User: The target is a bacterial SWIB domain-containing protein.

Target sequence: MAKENSAFMKPLKVSPELAAIVGAGPMPRSEVVKKLWMYIKGDEYENDAGKKGSDLRKGPTLQDSKNKRNINADEALKKVFDGKAVVNMFEMTKLVSKHLS

Starting nanobody, numbered sequentially: QVQLQESGGGLVQAGGSLRLSCAASGSTSYIEYMGWYRQAPGKQRELVAHSPSEYFKIYADSVKGRFTISRDNAKNTVYLQMNSLKPEDTAVYYCNAIALFSPDDAYEYWGQGTQVTVSS

In silico complex, binder last:
């Protein structure tokens, strides 16, 4: 548990494409995931600390209105998503991982 | 490997409440996402609630304001508090986890499901 957690807390290099979404690294994967969802939610972002709206992207959520598991990529996210216009949360996890090292 | 075990389902009257639990075991430190889906007879499985991080949560529009997802990381358990239940909430509820063991080694896990039945 502690050793595996330490590996995921290690700051990772962030590719130029992903940095356009989450900012330049290095940063731990947990921070990448947090910023990715700030970007995806946009104006709809709200956390438990009372913060409203994303500093990373202004605009409506990129989550699909009919199926919130699906993400509708903007042009910047398409570069992370191997050119795909729509991916689900599981596919996104795999695609984003290719941009961290 | 990750194993997921749901509990807390059952029969409840409309307007009532239930709390679902999903305990994760195995390689739980690799879990990045945990959440809940549901599937009613003859319908597609749909996202109910997900917790991509402790800082915010995702809810289907149909449950927003009535359902609350929470996590207890010490117990590797995710909960779904369901208030103001409606007959339309009747479904099998499935726990879901997405684990990432390495950049190329990601897996999605599902529990066996727990039945929730809301009578009118």
């Amino acid at each position: 548990m502690a050793k595996e957690n330490s590996a995921f807390m290690k700051p990772l290099k962030v590719s130029p494409e992903l940095a356009a979404i989450v900012g330049a690294g290095p940063m731990p994967r947990s921070e990448v995931v947090k910023k990715l969802w700030m970007y995806i939610k946009g104006d709809e972002y709200e956390n438990d600390a009372g913060k409203k709206g994303s500093d990373l992207r202004k605009g409506p959520t990129l989550q699909d209105s009919k199926n919130k598991r699906n993400i509708n990529a903007d042009e910047a996210l398409k570069k992370v998503f191997d050119g795909k216009a729509v991916v689900n949360m599981f596919e996104m996890t795999k695609l984003v991982s290719k941009h961290l090292s | 490997q990750v194993q997921l075990q749901e509990s807390g389902g059952g029969l409840v009257q409309a307007g009532g409440s239930l709390r679902l639990s999903c305990a994760a075991s195995g390689s739980t430190s690799y879990i990045e996402y945990m959440g809940w889906y549901r599937q009613a007879p003859g319908k597609q499985r749909e996202l109910v609630a997900h917790s991509p991080s402790e800082y915010f949560k995702i809810y289907a529009d149909s449950v927003k304001g009535r359902f609350t997802i929470s996590r207890d990381n010490a117990k590797n358990t995710v909960y779904l508090q369901m208030n103001s239940l409606k007959p339309e909430d009747t479904a099998v509820y499935y726990c879901n986890a997405i684990a990432l063991f390495s950049p190329d080694d990601a897996y999605e896990y599902w529990g066996q499901g727990t039945q929730v039945t809301v009578s009118s």

Reply: All structures and binding effects here are model predictions, and experiments might show something different.

User: What does N96G do? The binder's N96, in CDR3, only grazes target R69.

Reply: It is predicted to be highly damaging, and the model finds no reliable binding pose. So faint a contact doesn't explain that; glycine may loosen the base of the loop.

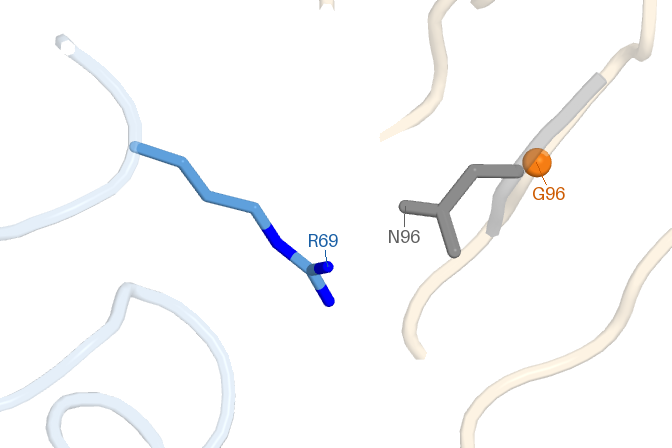
N96G near target R69, with the old side chain gray, the new one orange and target residues blue. In every panel, a dashed line is a polar contact in that particular model; the discussion ignores those that don't recur across predictions.

User: What about P52R with I58V, in CDR2? Both original residues rest against target W37, and I58 also meets target M89.

Reply: This variant ranks far lower, with no dependable pose. A long, charged arginine and a shortened side chain may both suit this hydrophobic patch poorly, but their effects can't be separated here.

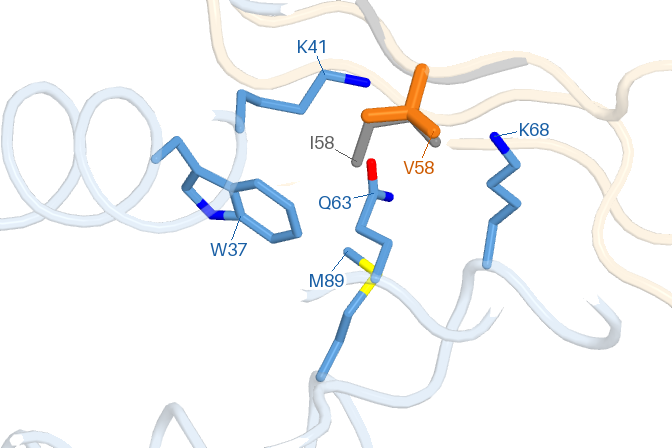
I58V laid onto the earlier design's pose, with target W37, K41, Q63, K68 and M89.

User: And Y107R? This CDR3 tyrosine just brushes target F90.

Reply: By the model, the variant is much more likely to bind, and it becomes the template. The arginine only brushes F90 too, so the contacts leave the gain unexplained.

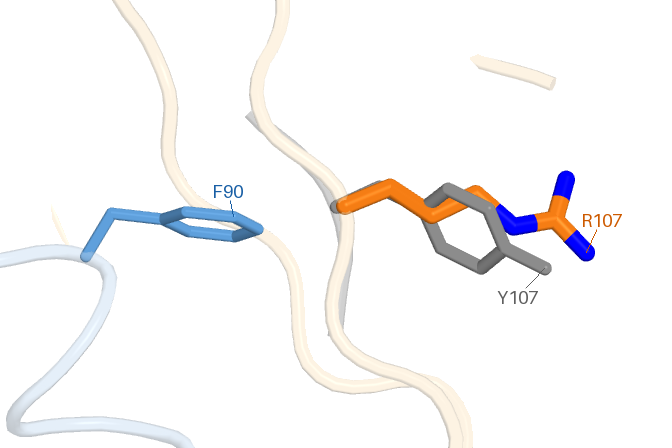
Y107R beside target F90.

User: Suppose Y33W is combined with N96G. In CDR1, Y33 lies against target V33, W37 and M89 and hydrogen-bonds to W37, while N96 skims target R69.

Reply: The pair is predicted to be strongly deleterious, leaving no trustworthy pose. N96G did that alone, so this says little about tryptophan at binder position 33.

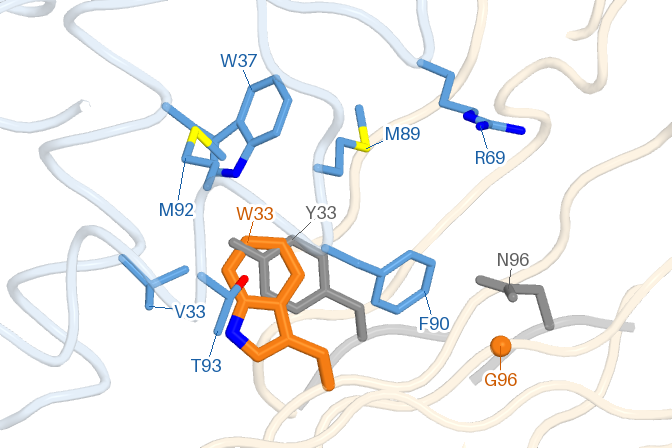
Y33W and N96G with target V33, W37, R69, M89, F90, M92 and T93.

User: How does Y55E fare? Y55, in CDR2, leans on target K34 and shares a backbone hydrogen bond with target D48.

Reply: It ranks lower than the template. Glutamate keeps both interactions and adds a salt bridge to K34, while binder S29 loses its packing on target N5. An exposed charge pair may be worth less than an aromatic ring along the lysine.

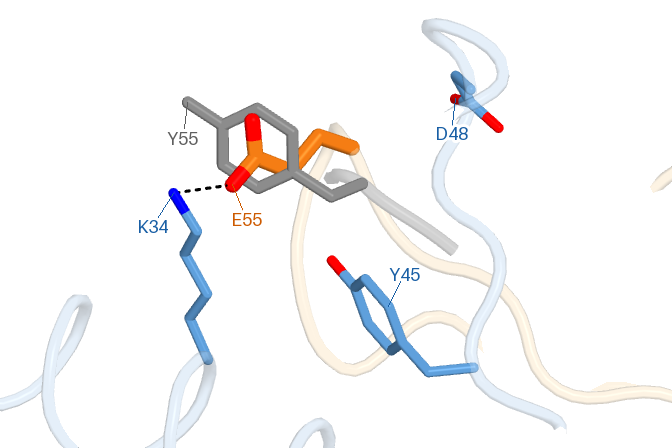
Y55E with target K34, Y45 and D48.

User: What of S29I with S53L? S29, in CDR1, contacts target N5, including through a backbone hydrogen bond, and S53, in CDR2, hardly reaches target K34.

Reply: Together they are predicted to be advantageous, and both enter the template. I29 only grazes N5, but L53 settles against target V33 and K34. Binder Y30 gains target F8, and binder E32 shifts its packing from target F8 and R29 to V33. Leucine covering nonpolar helix surface is a plausible reason, though neither substitution is isolated.

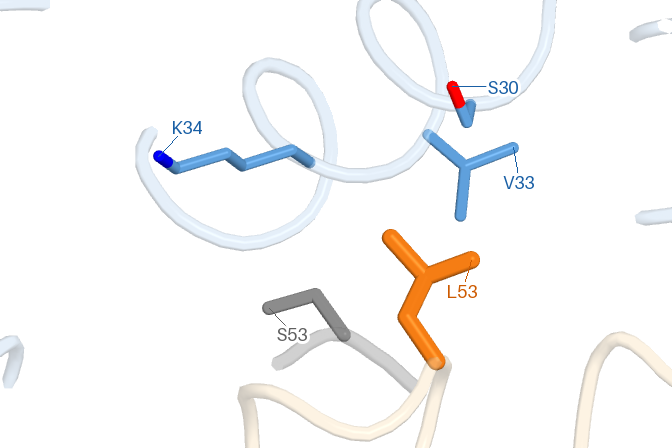
S53L with target S30, V33 and K34.

User: What happens with F56E and Y59F, both in CDR2? F56 sits against target K34, W37, M38 and Y45, and Y59 makes a backbone hydrogen bond to target K68.

Reply: The model makes this variant much less likely to bind. E56 keeps W37 and forms a salt bridge with target K41 but gives up its other packing, and F59 has no lasting target contact. Putting a charge in place of a well-packed ring is probably costly, although Y59F may contribute.

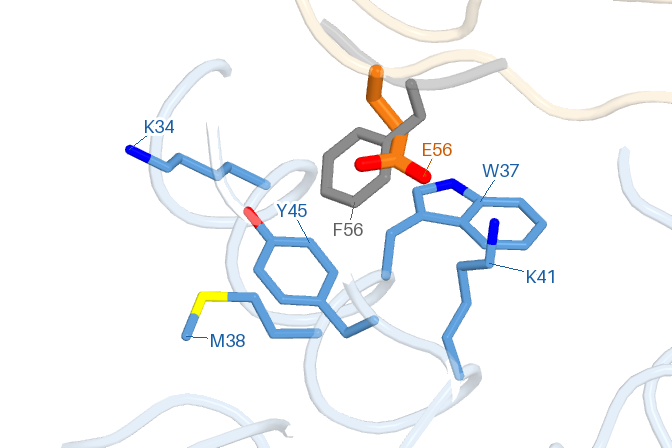
F56E with target K34, W37, M38, K41 and Y45.

User: And I98L? This CDR3 isoleucine nestles against target M89, F90 and T93.

Reply: It ranks far lower. Leucine keeps F90 and T93 but misses M89, and binder Y33 loses its packing and hydrogen bond with target W37. The site seems to depend on isoleucine's shape as well as its hydrophobicity.

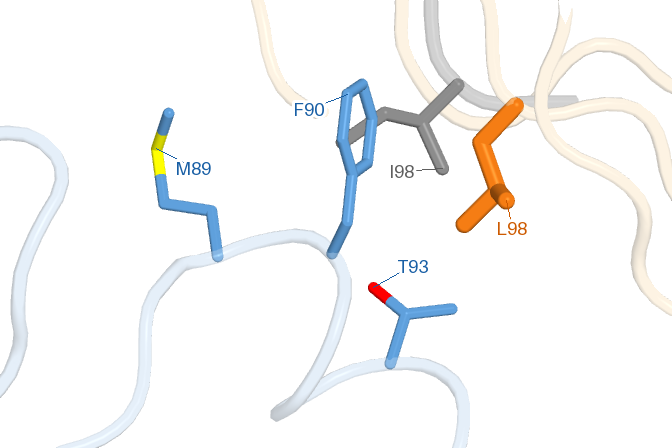
I98L with target M89, F90 and T93.

User: What does F56W do where the phenylalanine meets target K34, W37, M38 and Y45?

Reply: It is predicted to be severely damaging. Tryptophan retains those neighbors and adds target K41, yet binder Y33 loses its hold on target W37, and binder E32 leaves target V33. The larger ring may push the rest of the interface out of register.

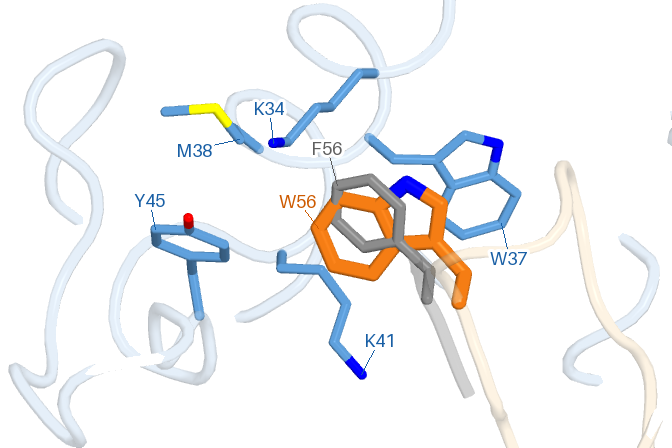
F56W with target K34, W37, M38, K41 and Y45.

User: How about I98Y, at the isoleucine touching target M89, F90 and T93?

Reply: That variant is far less likely to bind, by the model. Tyrosine packs with M89 and F90 and hydrogen-bonds to target R69 and the F90 backbone. However, both it and binder L100 lose target T93, and binder Y59 loses its bond to target K68. As with leucine, a changed shape seems to disturb the surrounding fit.

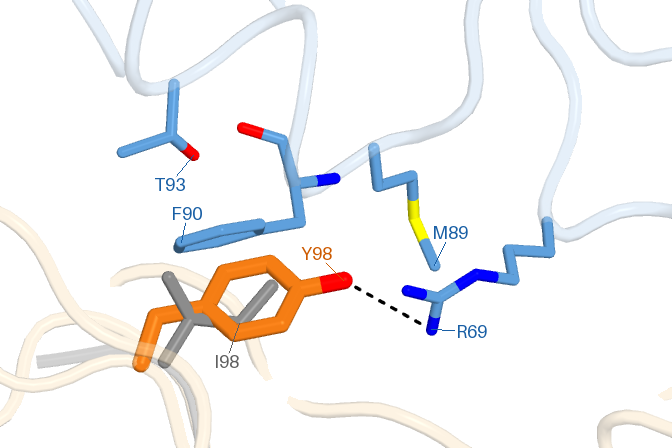
I98Y with target R69, M89, F90 and T93.

User: What about I58V alone? In this template, I58 contacts target W37 and K68.

Reply: It ranks lower. Valine touches target Q63 and K68 but no longer W37, so the missing carbon probably matters for reaching that ring. The milder drop hints that P52R added to the earlier pair's loss, though the template has since changed.

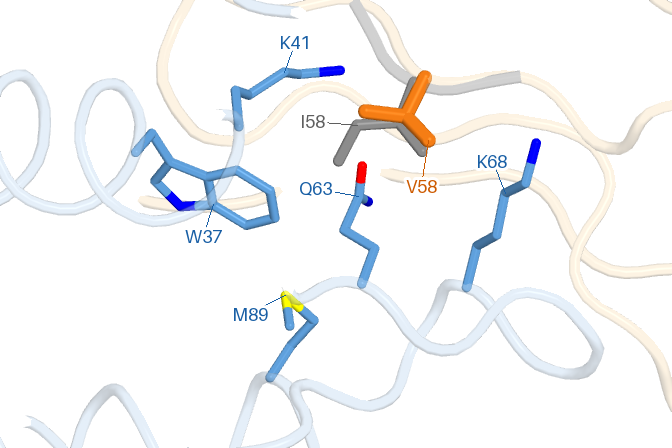
I58V with target W37, K41, Q63, K68 and M89.

User: And P52I, where the proline rests on target W37?

Reply: It is predicted to be beneficial and joins the template. Isoleucine stays on W37, while binder L53 gains target S30 and binder Y33 trades target M89 for V33. Binder E32 loses its salt bridge with target R29. Replacing the rigid proline may let CDR2 lie more closely along the helix.

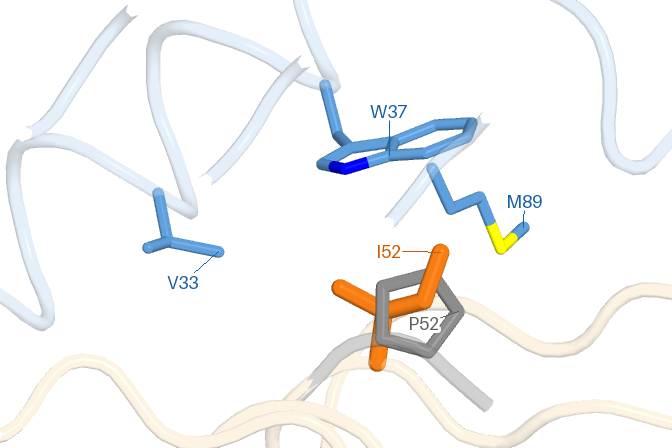
P52I with target V33, W37 and M89.

User: What comes of L53I with S102P? L53 covers target S30, V33 and K34, and S102, in CDR3, lightly touches target R29 and S97.

Reply: The model makes this variant less likely to bind. I53 loses S30, and P102 lies against target A7 and F8. Binder L100 gains target F8 but loses target S97 and its backbone bond to target R29. Proline may reshape CDR3, but either substitution could be responsible.

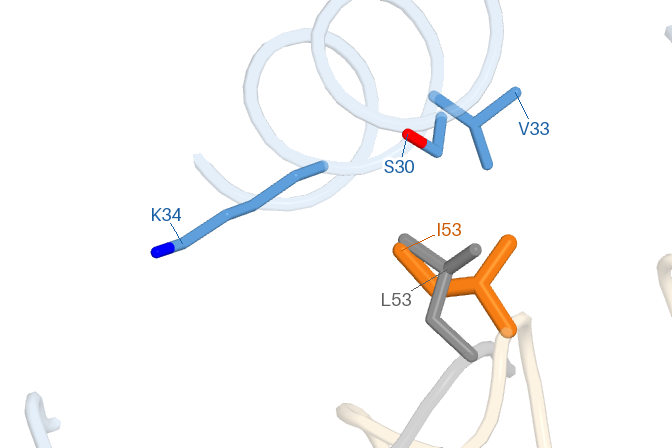
L53I with target S30, V33 and K34.

User: What about I29L with Y59I? I29 grazes target N5, and Y59 bonds through its backbone to target K68.

Reply: The pair is predicted to be neutral, so the template stays. L29 grazes N5 and I59 keeps the K68 bond. A marginal contact and a backbone interaction plausibly leave some freedom in side chain.

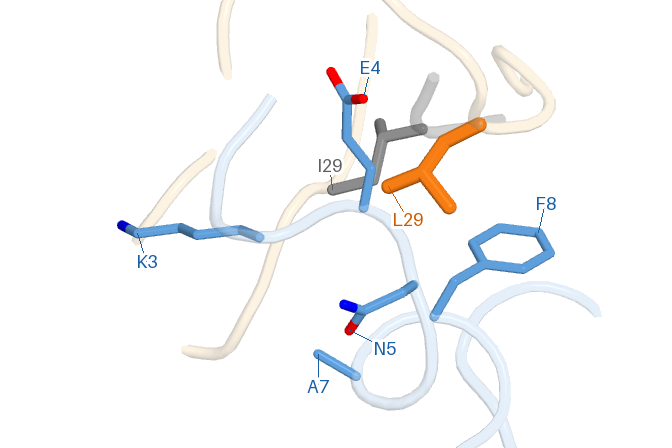
I29L with target K3, E4, N5, A7 and F8.

User: And I52N with P103H? I52 lies on target W37, and P103, in CDR3, against target L12, L100 and S101.

Reply: This variant ranks lower. N52 leaves W37 and only skims target V33, and binder L53 loses target S30 and V33. H103 packs and hydrogen-bonds with target S97 and L100 but leaves L12 and S101. The new bonds may not repay the lost nonpolar packing, though neither substitution is isolated.

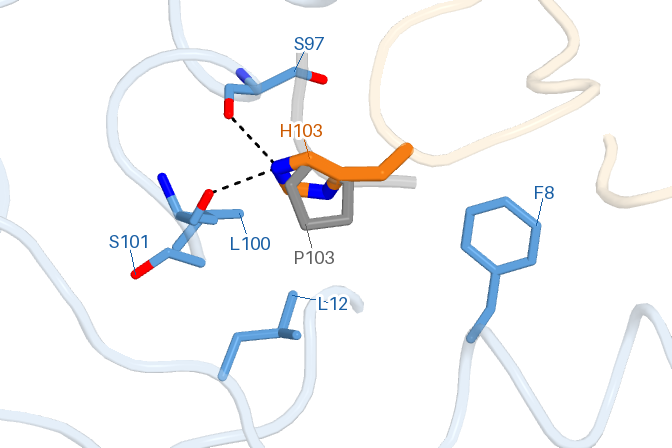
P103H with target F8, L12, S97, L100 and S101.

User: What does L100G do? The binder's L100, in CDR3, packs with target R29, T93 and S97 and makes a backbone hydrogen bond to R29.

Reply: It is predicted to be deleterious. Glycine keeps the backbone bond but none of the packing. Binder F101 also loses its bond to target R29, and binder P103 leaves target L12. The leucine probably steadies the loop against the target.

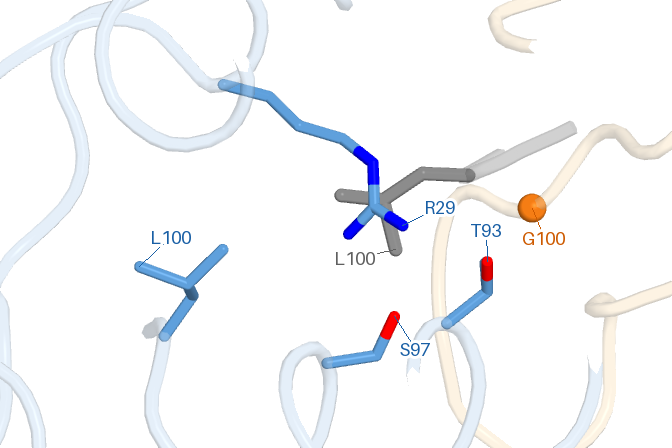
L100G with target R29, T93, S97 and L100.

User: Which design is best overall?

Reply: The template carrying S29I, P52I, S53L and Y107R. It ranks far above the start, with a confidently predicted interface.

Final sequence: QVQLQESGGGLVQAGGSLRLSCAASGSTIYIEYMGWYRQAPGKQRELVAHSILEYFKIYADSVKGRFTISRDNAKNTVYLQMNSLKPEDTAVYYCNAIALFSPDDAREYWGQGTQVTVSS

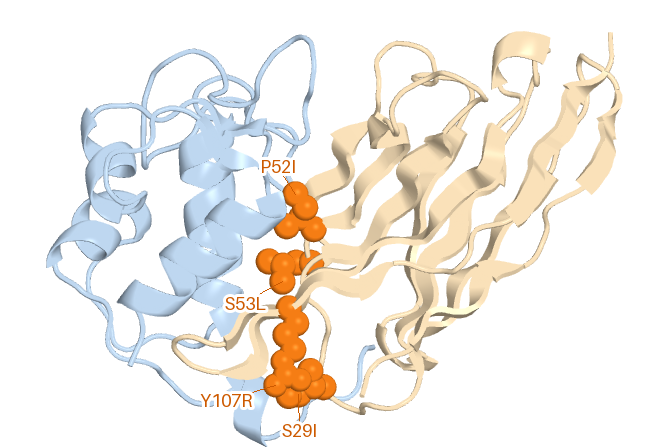
The whole final complex, target pale blue and binder pale orange, with side chains that differ from the start as orange spheres.

User: So what does this target want from a binder?

Reply: The predictions favor closely fitted hydrophobic side chains. Target W37 is surrounded by binder Y33, I52, F56 and I58, while binder L53 and Y55 cover the same helix around target K34. In CDR3, they favor isoleucine at 98 against target M89, F90 and T93, and leucine at 100 against target R29, T93 and S97. Binder R107 and N96 are preferred for reasons the contacts don't reveal.

Polar contacts also persist in the final model: binder Y37 and E108 with target R69, and binder D61 and the Y59 backbone with target K68. Binder positions 29 and 59 appear to allow some variation.

The predictions argue against glycine at binder positions 96 and 100, valine at 58, tryptophan at 56, and leucine or tyrosine at 98. They also disfavor giving up aromatic packing for a salt bridge to the target's lysines.